Designing a minibinder for a Bacillota leucyl aminopeptidase

The starting design is a 63-residue minibinder with three helices and an arginine-rich tail, and it has no well-defined position on its target, a leucyl aminopeptidase from Bacillota. Every structure and outcome here is a computer prediction, untested by experiment.

Target: MKAADILFEICGNCKKDENILIITDQTSYEIAKRVYLETGDYPNRTLLMTEETGMHGADPSPLACEAMKRADIIYGCTTFSLFHSPTRREAAAKGVRFVNMVDYRMDMLDTGGLFSDFYSLGSICQKIAENLEGKDRCHITTELGTDFICSIKGRKPNPQIGRSPGKGMVSSPPDVECATCAVEGTANGVIYIDGSIPFPGLGLIHNPVKLTIKESRIINIEGGEEAEKLKNILNSVDDPNAYIVGEIGLGLNPNCKLSGSMLEDEGCGGTIHLACGDNVSFGGRTSCRLHLDMIFKSPTMIVDNVKILDQGEVVCC

Starting design: SDDDDDDLSEEEARFRRFLKVYLELAGDDEQAKREAEYFLRLLEENGADAAFKLYFRNRRRRR

Folding the sequences together gives this model.
């Protein structure tokens, strides 16, 4: 199957007679054009190019907004995300599905995370959510030296299955992940970040960054140049809440590869991402101007004596 | 002018300090240059506090 077939048939669950809208802008157009040209067996698909919104979460042009409301499904192949746009949310309330293709690269259509069995990955993702629900003690270790404990009591897991098969559903393939959030003040231990910090100027981590965490606060950051860069970023926010950890996410797509990119790194199978800063959308109580993900590899994760991950491998399914 | 610089709001000054650190860390990275233009547009259209939140919140497109 071509990536465009996977996006339409699997991620979107598109039917041949549906009104499929591909919205794009000048920067993303070549990717959207390829998807359009490779899906010729969907006769009601429409490719619409509009100006870049210039801001994630902004509505596109008025005509594009009207098209969004009349679609059965939207493929947002744009430079700035339409995920949080008021019109996209209004369309979702009427049952319109959305597949977020924000900031795609052309190579993603030829190799990598899109070439996965999203049905099987979605099933695994849901089973992980079931194993996290109603649990309390979370213990994460790595051979590199990570040893981190927190409570997740009362936190609702957030599975992202990479598919939008039902009315109003949204997805961001190739990302498949399941996230939860630590209870405030309960996180303690040491984490070695050895994967990526997907933030401009950092990206892939070459020298592990050691985080010491006490009562959910990062109190020490050690390492080489990457650790100094991380310190500078967190200090520059000028908000003590930037140092509070909360989100814990399990990347589940084995065909995603760490590249330093926000699009794929969090979904990479065999990784956990820990985020500092704002966590309100994950059920936490930390409000912050920053939300920064830090990815580490090959974790073993045990929740209330149930092993979820063994050195990056899902073992609870 | 010099007076214009002194009249910057506390929030705008904080955002510009963040942007300075951001650019120093990124060096000559073309992606960092595009991100700096995006940061500046967010500032101009939304104010500094909103610019920070919109940038980081909306980069997580699946939530």
């Amino acid at each position: 199957m071509k990536a465009a077939d996977i996006l339409f048939e699997i991620c979107g669950n598109c039917k041949k007679d549906e009104n499929i809208l591909i919205i794009t802008d000048q920067t993303s157009y070549e990717i959207a054009k390829r998807v359009y040209l490779e899906t010729g067996d969907y006769p009601n698909r429409t490719l619409l190019m509009t100006e870049e919104t210039g801001m994630h979460g902004a509505d596109p042009s008025p005509l594009a907004c009207e098209a969004m409301k009349r679609a059965d499904i939207i493929y947002g192949c744009t430079t700035f995300s339409l995920f949080h746009s008021p019109t996209r949310r209004e369309a979702a309330a009427k049952g319109v599905r959305f597949v977020n293709m924000v900031d795609y690269r052309m190579d993603m259509l030829d190799t990598g995370g899109l070439f996965s069995d999203f049905y099987s990955l979605g099933s695994i993702c849901q089973k992980i959510a079931e194993n996290l629900e109603g649990k309390d003690r979370c213990h994460i270790t790595t051979e590199l030296g990570t040893d981190f404990i927190c409570s997740i009591k009362g936190r609702k897991p957030n599975p992202q299955i990479g598919r939008s098969p039902g009315k109003g559903m949204v997805s961001s393939p190739p990302d498949v992940e399941c996230a939860t959030c630590a209870v405030e003040g309960t996180a303690n231990g040491v984490i070695y970040i050895d994967g990526s910090i997907p933030f401009p100027g950092l990206g892939l981590i070459h020298n592990p960054v050691k985080l010491t965490i006490k009562e959910s606060r990062i109190i020490n950051i050690e390492g080489g140049e990457e650790a100094e860069k991380l310190k500078n970023i967190l200090n520059s926010v000028d908000d003590p809440n930037a140092y509070i950890v909360g989100e814990i996410g399990l990347g589940l797509n084995p065909n995603c590869k760490l590249s330093g990119s926000m699009l794929e790194d969090e979904g990479c199978g065999g990784t956990i991402h820990l985020a500092c800063g704002d966590n309100v959308s994950f059920g936490g109580r930390t409000s912050c101007r920053l939300h920064l993900d830090m990815i580490f590899k090959s974790p073993t994760m045990i929740v209330d004596n149930v092993k979820i991950l063994d050195q990056g491998e899902v073992v609870c399914c | 002018s010099d007076d214009d610089d002194d009249d910057l709001s506390e929030e705008e000054a904080r955002f510009r300090r963040f942007l300075k650190v951001y650019l120093e860390l990124a060096g000559d990275d073309e992606q960092a240059k595009r991100e700096a233009e995006y940061f500046l547009r967010l500032l101009e259209e939304n104010g500094a506090d909103a610019a920070f939140k919109l940038y980081f919140r909306n980069r997580r497109r699946r939530r």

Substitutions are always in the binder, and each variant is compared with the working design, the best one so far.

1. What do F52W and R59Q do in helix 3, where neither original residue has a reliable contact? Result: The variant is predicted to bind more tightly and becomes the working design. W52 packs against the target's R289, while Q59 only grazes H291. The larger ring may help seat the binder, though the two substitutions are not separated here.

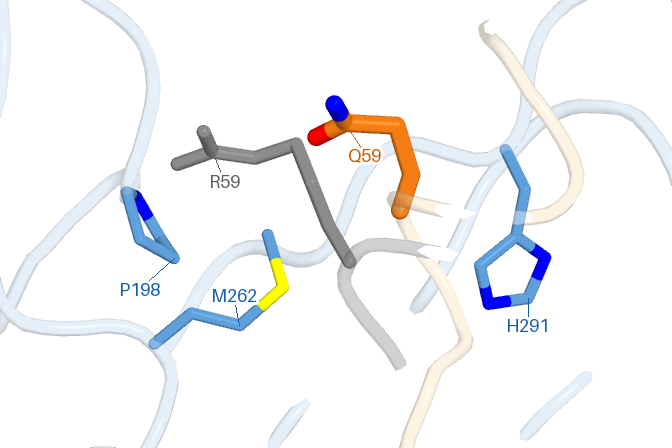
R59Q near target P198, M262 and H291, with the old side chain gray, the new one orange and target residues blue, as in all the close-ups. Only one of the repeated predictions is pictured each time, with dashes for its possible hydrogen bonds; the description keeps to bonds found in a majority of the models.

2. What about R63K, at a tail residue that brushes target Q160, E177, E247 and F282? Result: Predicted binding is about the same, so R63 stays. K63 forms salt bridges with target E177 and E266, while binder R60 loses one with D278. Either positive side chain seems to suit this acidic patch.

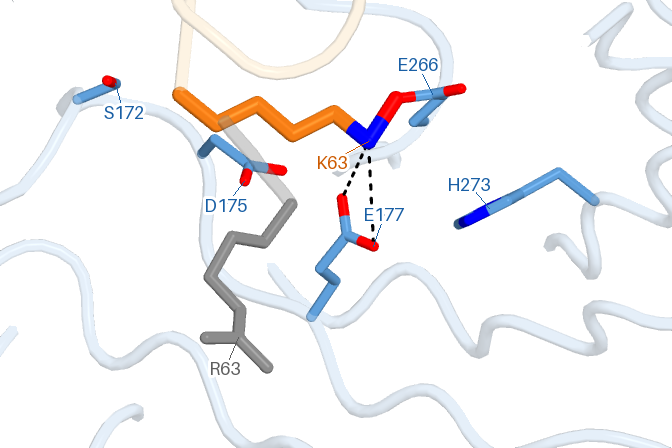
R63K near target D175, E177 and E266, with the old binder laid onto the new pose.

3. How does Y55F fare in helix 3, where the tyrosine lightly touches target F199? Result: The prediction is essentially level, and Y55 stays. F55 has no steady contact, so in this pose the hydroxyl appears to matter little.

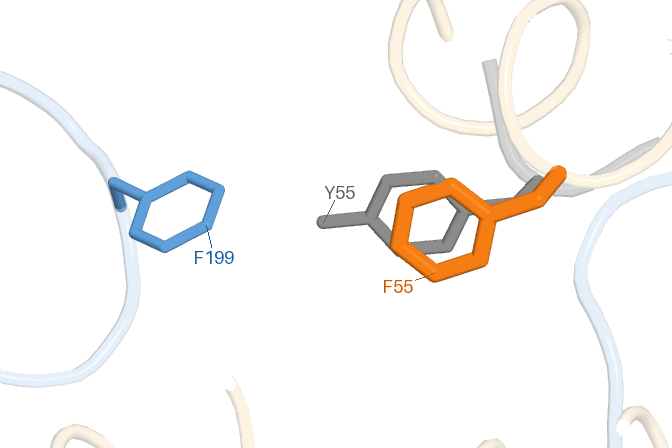
Y55F beside target F199.

4. Y22 in helix 1 lies against target F199 and P200, and R34 in helix 2 pairs with target E52. What follows from Y22S with R34G? Result: The variant is predicted to bind far more weakly and is dropped. The binder no longer settles in a defined pose. Losing the aromatic contact, losing the salt bridge and putting flexible glycine in a helix could all contribute.

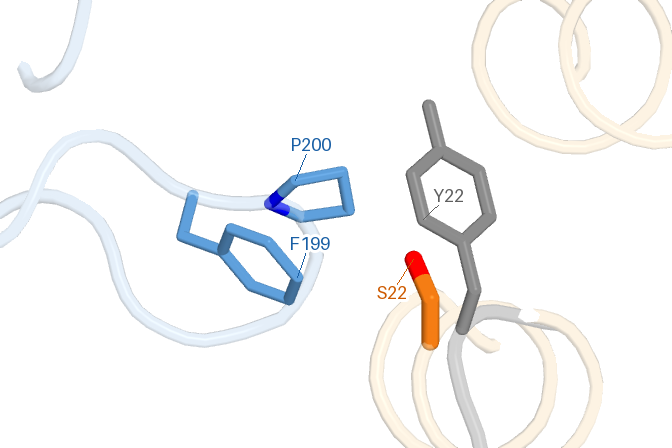
Y22S beside target F199 and P200.

5. What does R61G do in the tail, where the arginine rests on target H84? Result: Predicted binding hardly changes, and R61 is retained. The glycine backbone hydrogen-bonds to target S81, which may offset the missing side chain.

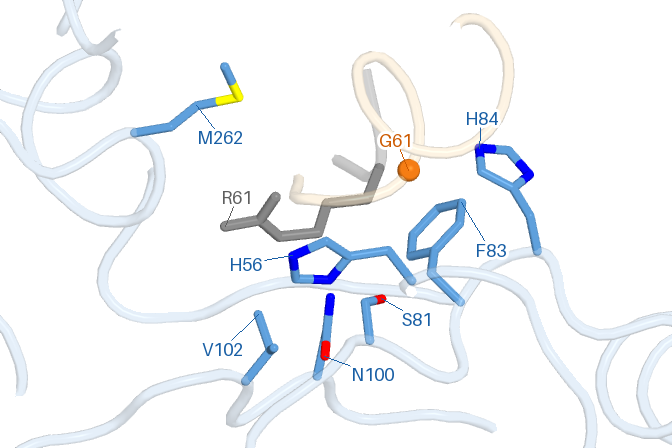
R61G near target S81, F83 and H84.

6. In helix 2, R34 pairs with target E52, while E35 hydrogen-bonds to H56 and packs on F80. What happens with R34Y and E35I? Result: The prediction is roughly a tie, so neither is kept. Y34 lies against target G54 and I35 keeps the F80 contact, suggesting an even trade of polar bonds for packing.

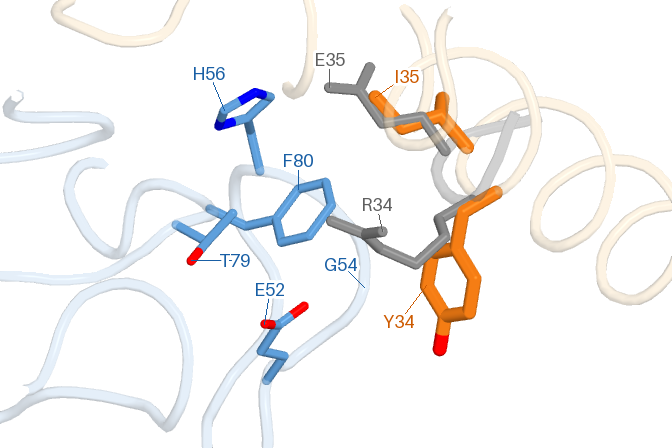
R34Y and E35I near target E52, G54, H56 and F80.

7. What about R62F, at a tail position touching target M262? Result: It is predicted to boost binding and joins the working design. F62 packs on target S172 and L263, binder R61 gains a salt bridge with D103, and binder L42 meets M55. A ring probably suits this partly nonpolar spot better than a charge does.

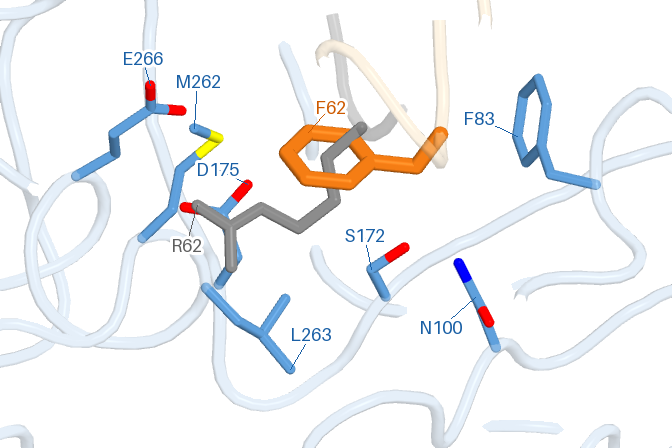
R62F near target S172, M262 and L263.

8. In helix 3, W52 packs on target R289 and R60 hydrogen-bonds to S281. How do W52F and R60I fare together? Result: The pair comes out behind in the prediction and is set aside. F52 still meets R289, and I60 packs on target F282 and H291 and makes a backbone hydrogen bond to H84. The S281 bond and binder R61's bridge to D103 are gone. Either substitution could be responsible.

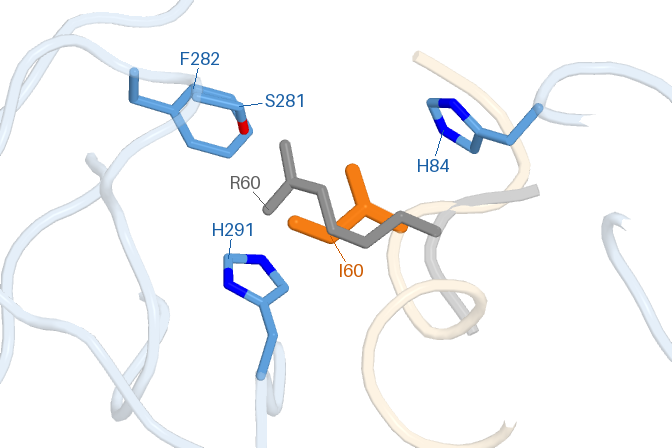
R60I near target H84, S281, F282 and H291.

9. What if W52F comes with E11Q in helix 1, when both old residues contact target R289, E11 through a salt bridge? Result: This variant is predicted to bind more weakly and is discarded. Q11 has no lasting contact, F52 stays on R289, and binder R61 again loses D103. Both variants that shrink W52 fall behind, which hints that the larger ring helps, but neither isolates it.

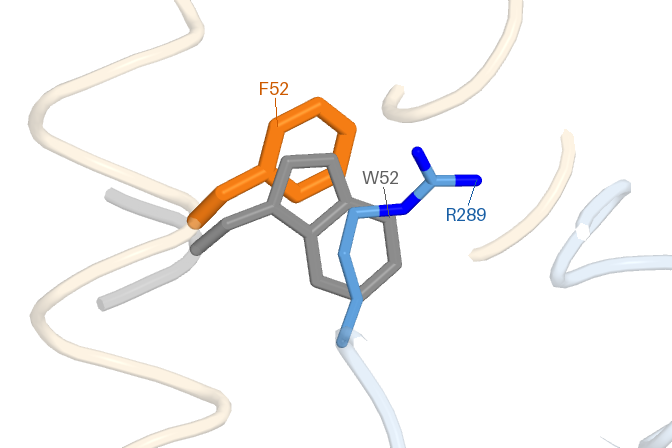
W52F beside target R289.

10. What does Y22L do to the helix 1 residue that covers target F199 and P200? Result: It is predicted to diminish binding sharply, so Y22 stays. L22 reaches only F199, and binder F18, L25 and L42 each lose a contact. Hydrophobicity alone seems insufficient here: a flat ring can lie against both phenylalanine and proline.

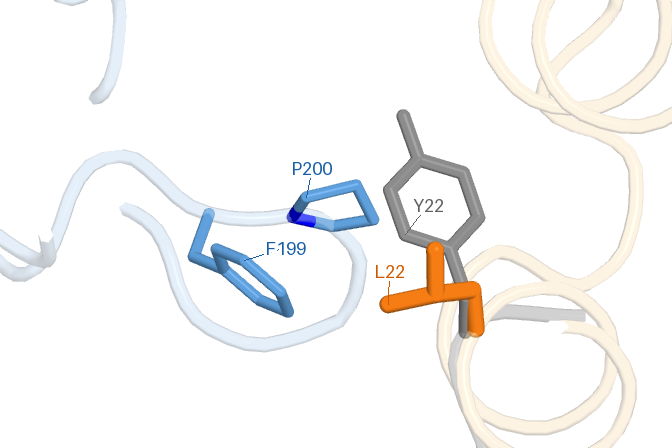
Y22L beside target F199 and P200.

11. L25 in helix 1 packs on target F199, K229 and I233 and shares a backbone hydrogen bond with G201. What is the effect of L25P? Result: The variant comes out far behind in the prediction and is dropped. No reliable pose remains. Proline lacks a backbone NH and distorts helices, so it likely disrupts this whole contact patch.

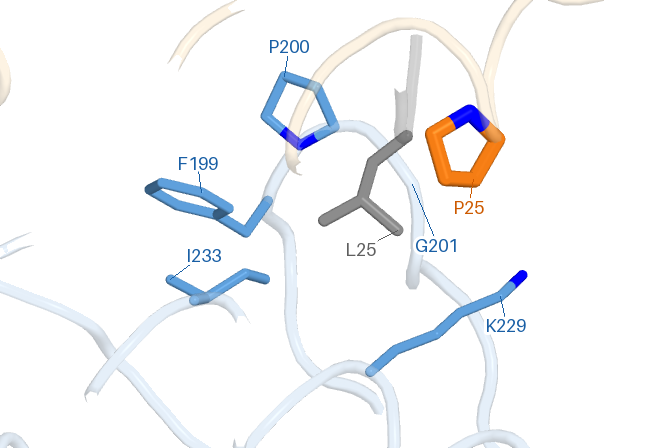
L25P near target F199, G201, K229 and I233.

12. How about R14K in helix 1, where the arginine packs on target D238 and forms a salt bridge with it? Result: The variant is predicted to bind more tightly and is carried forward. K14 still touches D238, without the salt bridge, and the distant binder F62 gains target V102 and D103. The local contacts do not explain the improvement.

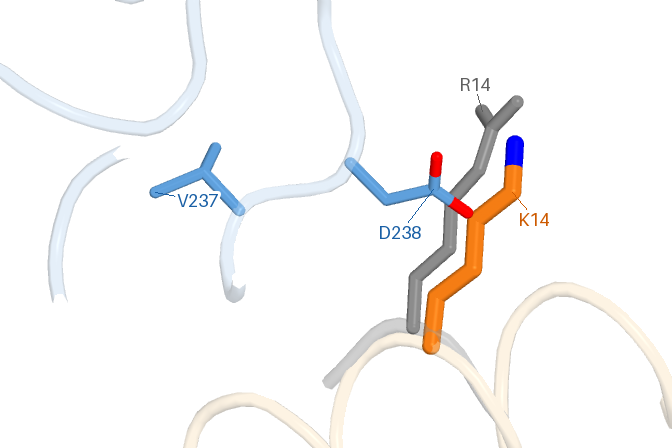
R14K beside target V237 and D238.

13. R61 now packs on target H56 and V102, makes backbone hydrogen bonds to S81 and N100, and pairs with D103. R63 pairs with E177, E247, E266 and D293. What do R61W and R63E do? Result: Together they are predicted to diminish binding, and both arginines stay. W61 loses the salt bridge but packs more widely, reaching target M262 and L263. E63 sits near the acidic D175, E177, E247 and E266. Repulsion is a plausible cause, though the tryptophan may share the blame.

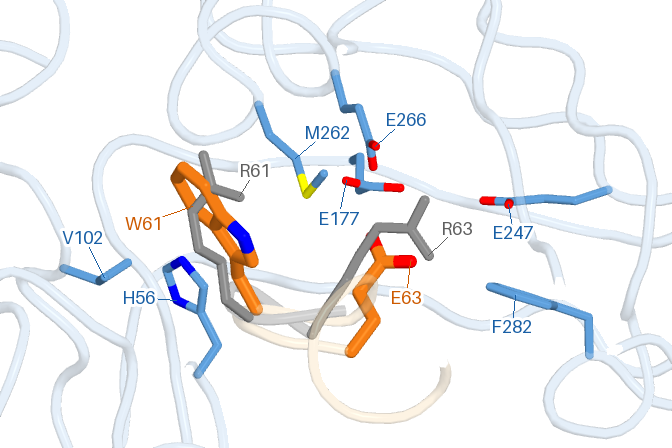
R61W and R63E near target H56, V102, E177, E247 and E266.

14. With Y55 now resting on target L290, what does Y55F do? Result: This time it comes out ahead in the prediction and is adopted. F55 packs on both target F199 and L290. The ring now sits in nonpolar surroundings where a hydroxyl is probably unwelcome, which may be why a once neutral substitution helps.

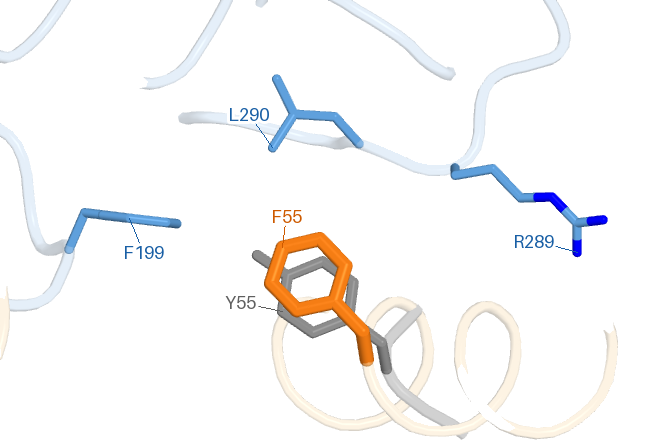
Y55F near target F199, R289 and L290.

15. L25 still contacts target F199, G201, K229 and I233, and N58 in helix 3 hydrogen-bonds to H56. What comes of L25V with N58S? Result: The pair is predicted to boost binding and enters the working design. V25 packs on target G201, K229 and I233, while S58 only skims H56 and M262. Binder V21 gains I233 and A26 gains P200. Valine may let helix 1 nestle closer, but the credit cannot be divided.

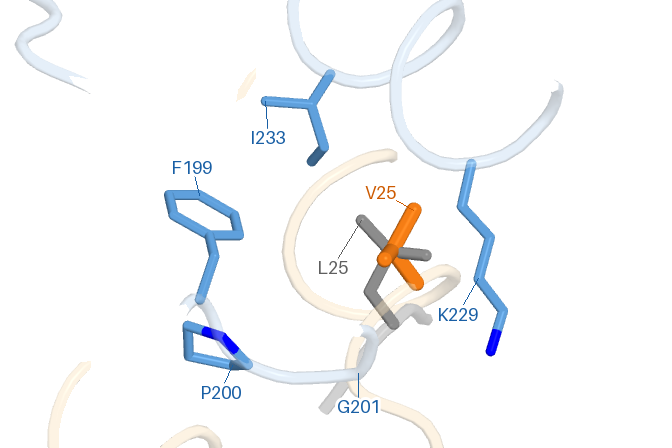
L25V near target F199, G201, K229 and I233.

16. V21 in helix 1 touches target N232, I233 and S236, and F62 sits among V102, D103, S172, M262 and L263. How do V21I and F62K fare? Result: The variant is predicted to bind much more weakly and is not kept. I21 loses I233. K62 gains salt bridges with target D175 and E266 but gives up packing on V102, D103 and M262. This fits the earlier preference for phenylalanine over arginine, although V21I may also contribute.

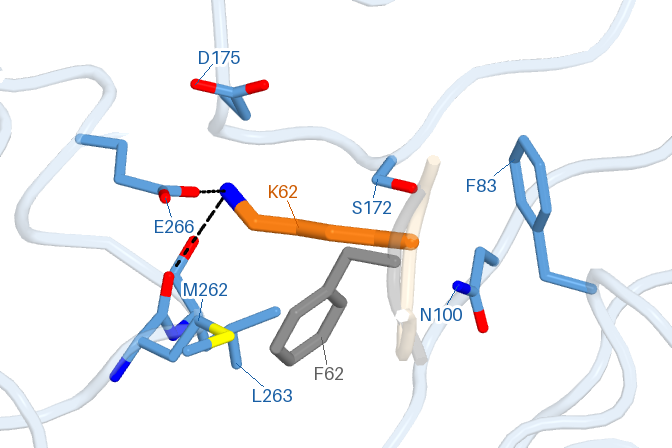
F62K near target S172, D175, M262, L263 and E266.

The best design overall is variant 15, carrying R14K, L25V, F52W, Y55F, N58S, R59Q and R62F. It has a well-defined modelled interface and is predicted to bind far more tightly than the start.

Final design: SDDDDDDLSEEEAKFRRFLKVYLEVAGDDEQAKREAEYFLRLLEENGADAAWKLFFRSQRRFR

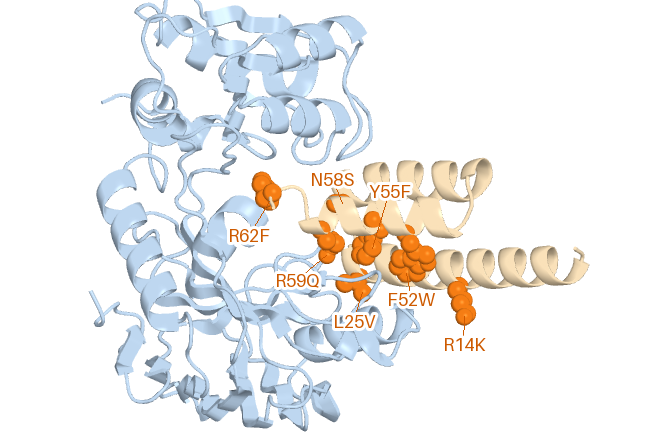
The final complex, with the target pale blue, the binder pale orange and the side chains that differ from the start as orange spheres.

What does this target want from a binder? The predictions favor nonpolar packing around its F199, P200 and I233, with an aromatic ring at binder position 22, compact valines at 21 and 25, and phenylalanine at 55. In the final model, binder F18 and W52 also cover target V237, and W52, F56 and D49 gather around target R289.

In the tail, the predictions favor phenylalanine at 62, against target V102, M262 and L263, and a positive side chain at 63, facing the acidic cluster of E177, E247, E266 and D293. Binder R60 and R61 add hydrogen bonds, and R61 pairs with target D103, though glycine was tolerated at 61 in an earlier pose.

The clearest things to avoid are leucine at 22 and proline at 25. Serine at 22, a smaller ring at 52, lysine at 62 and glutamate at 63 also look unfavorable, though each appears only alongside another substitution.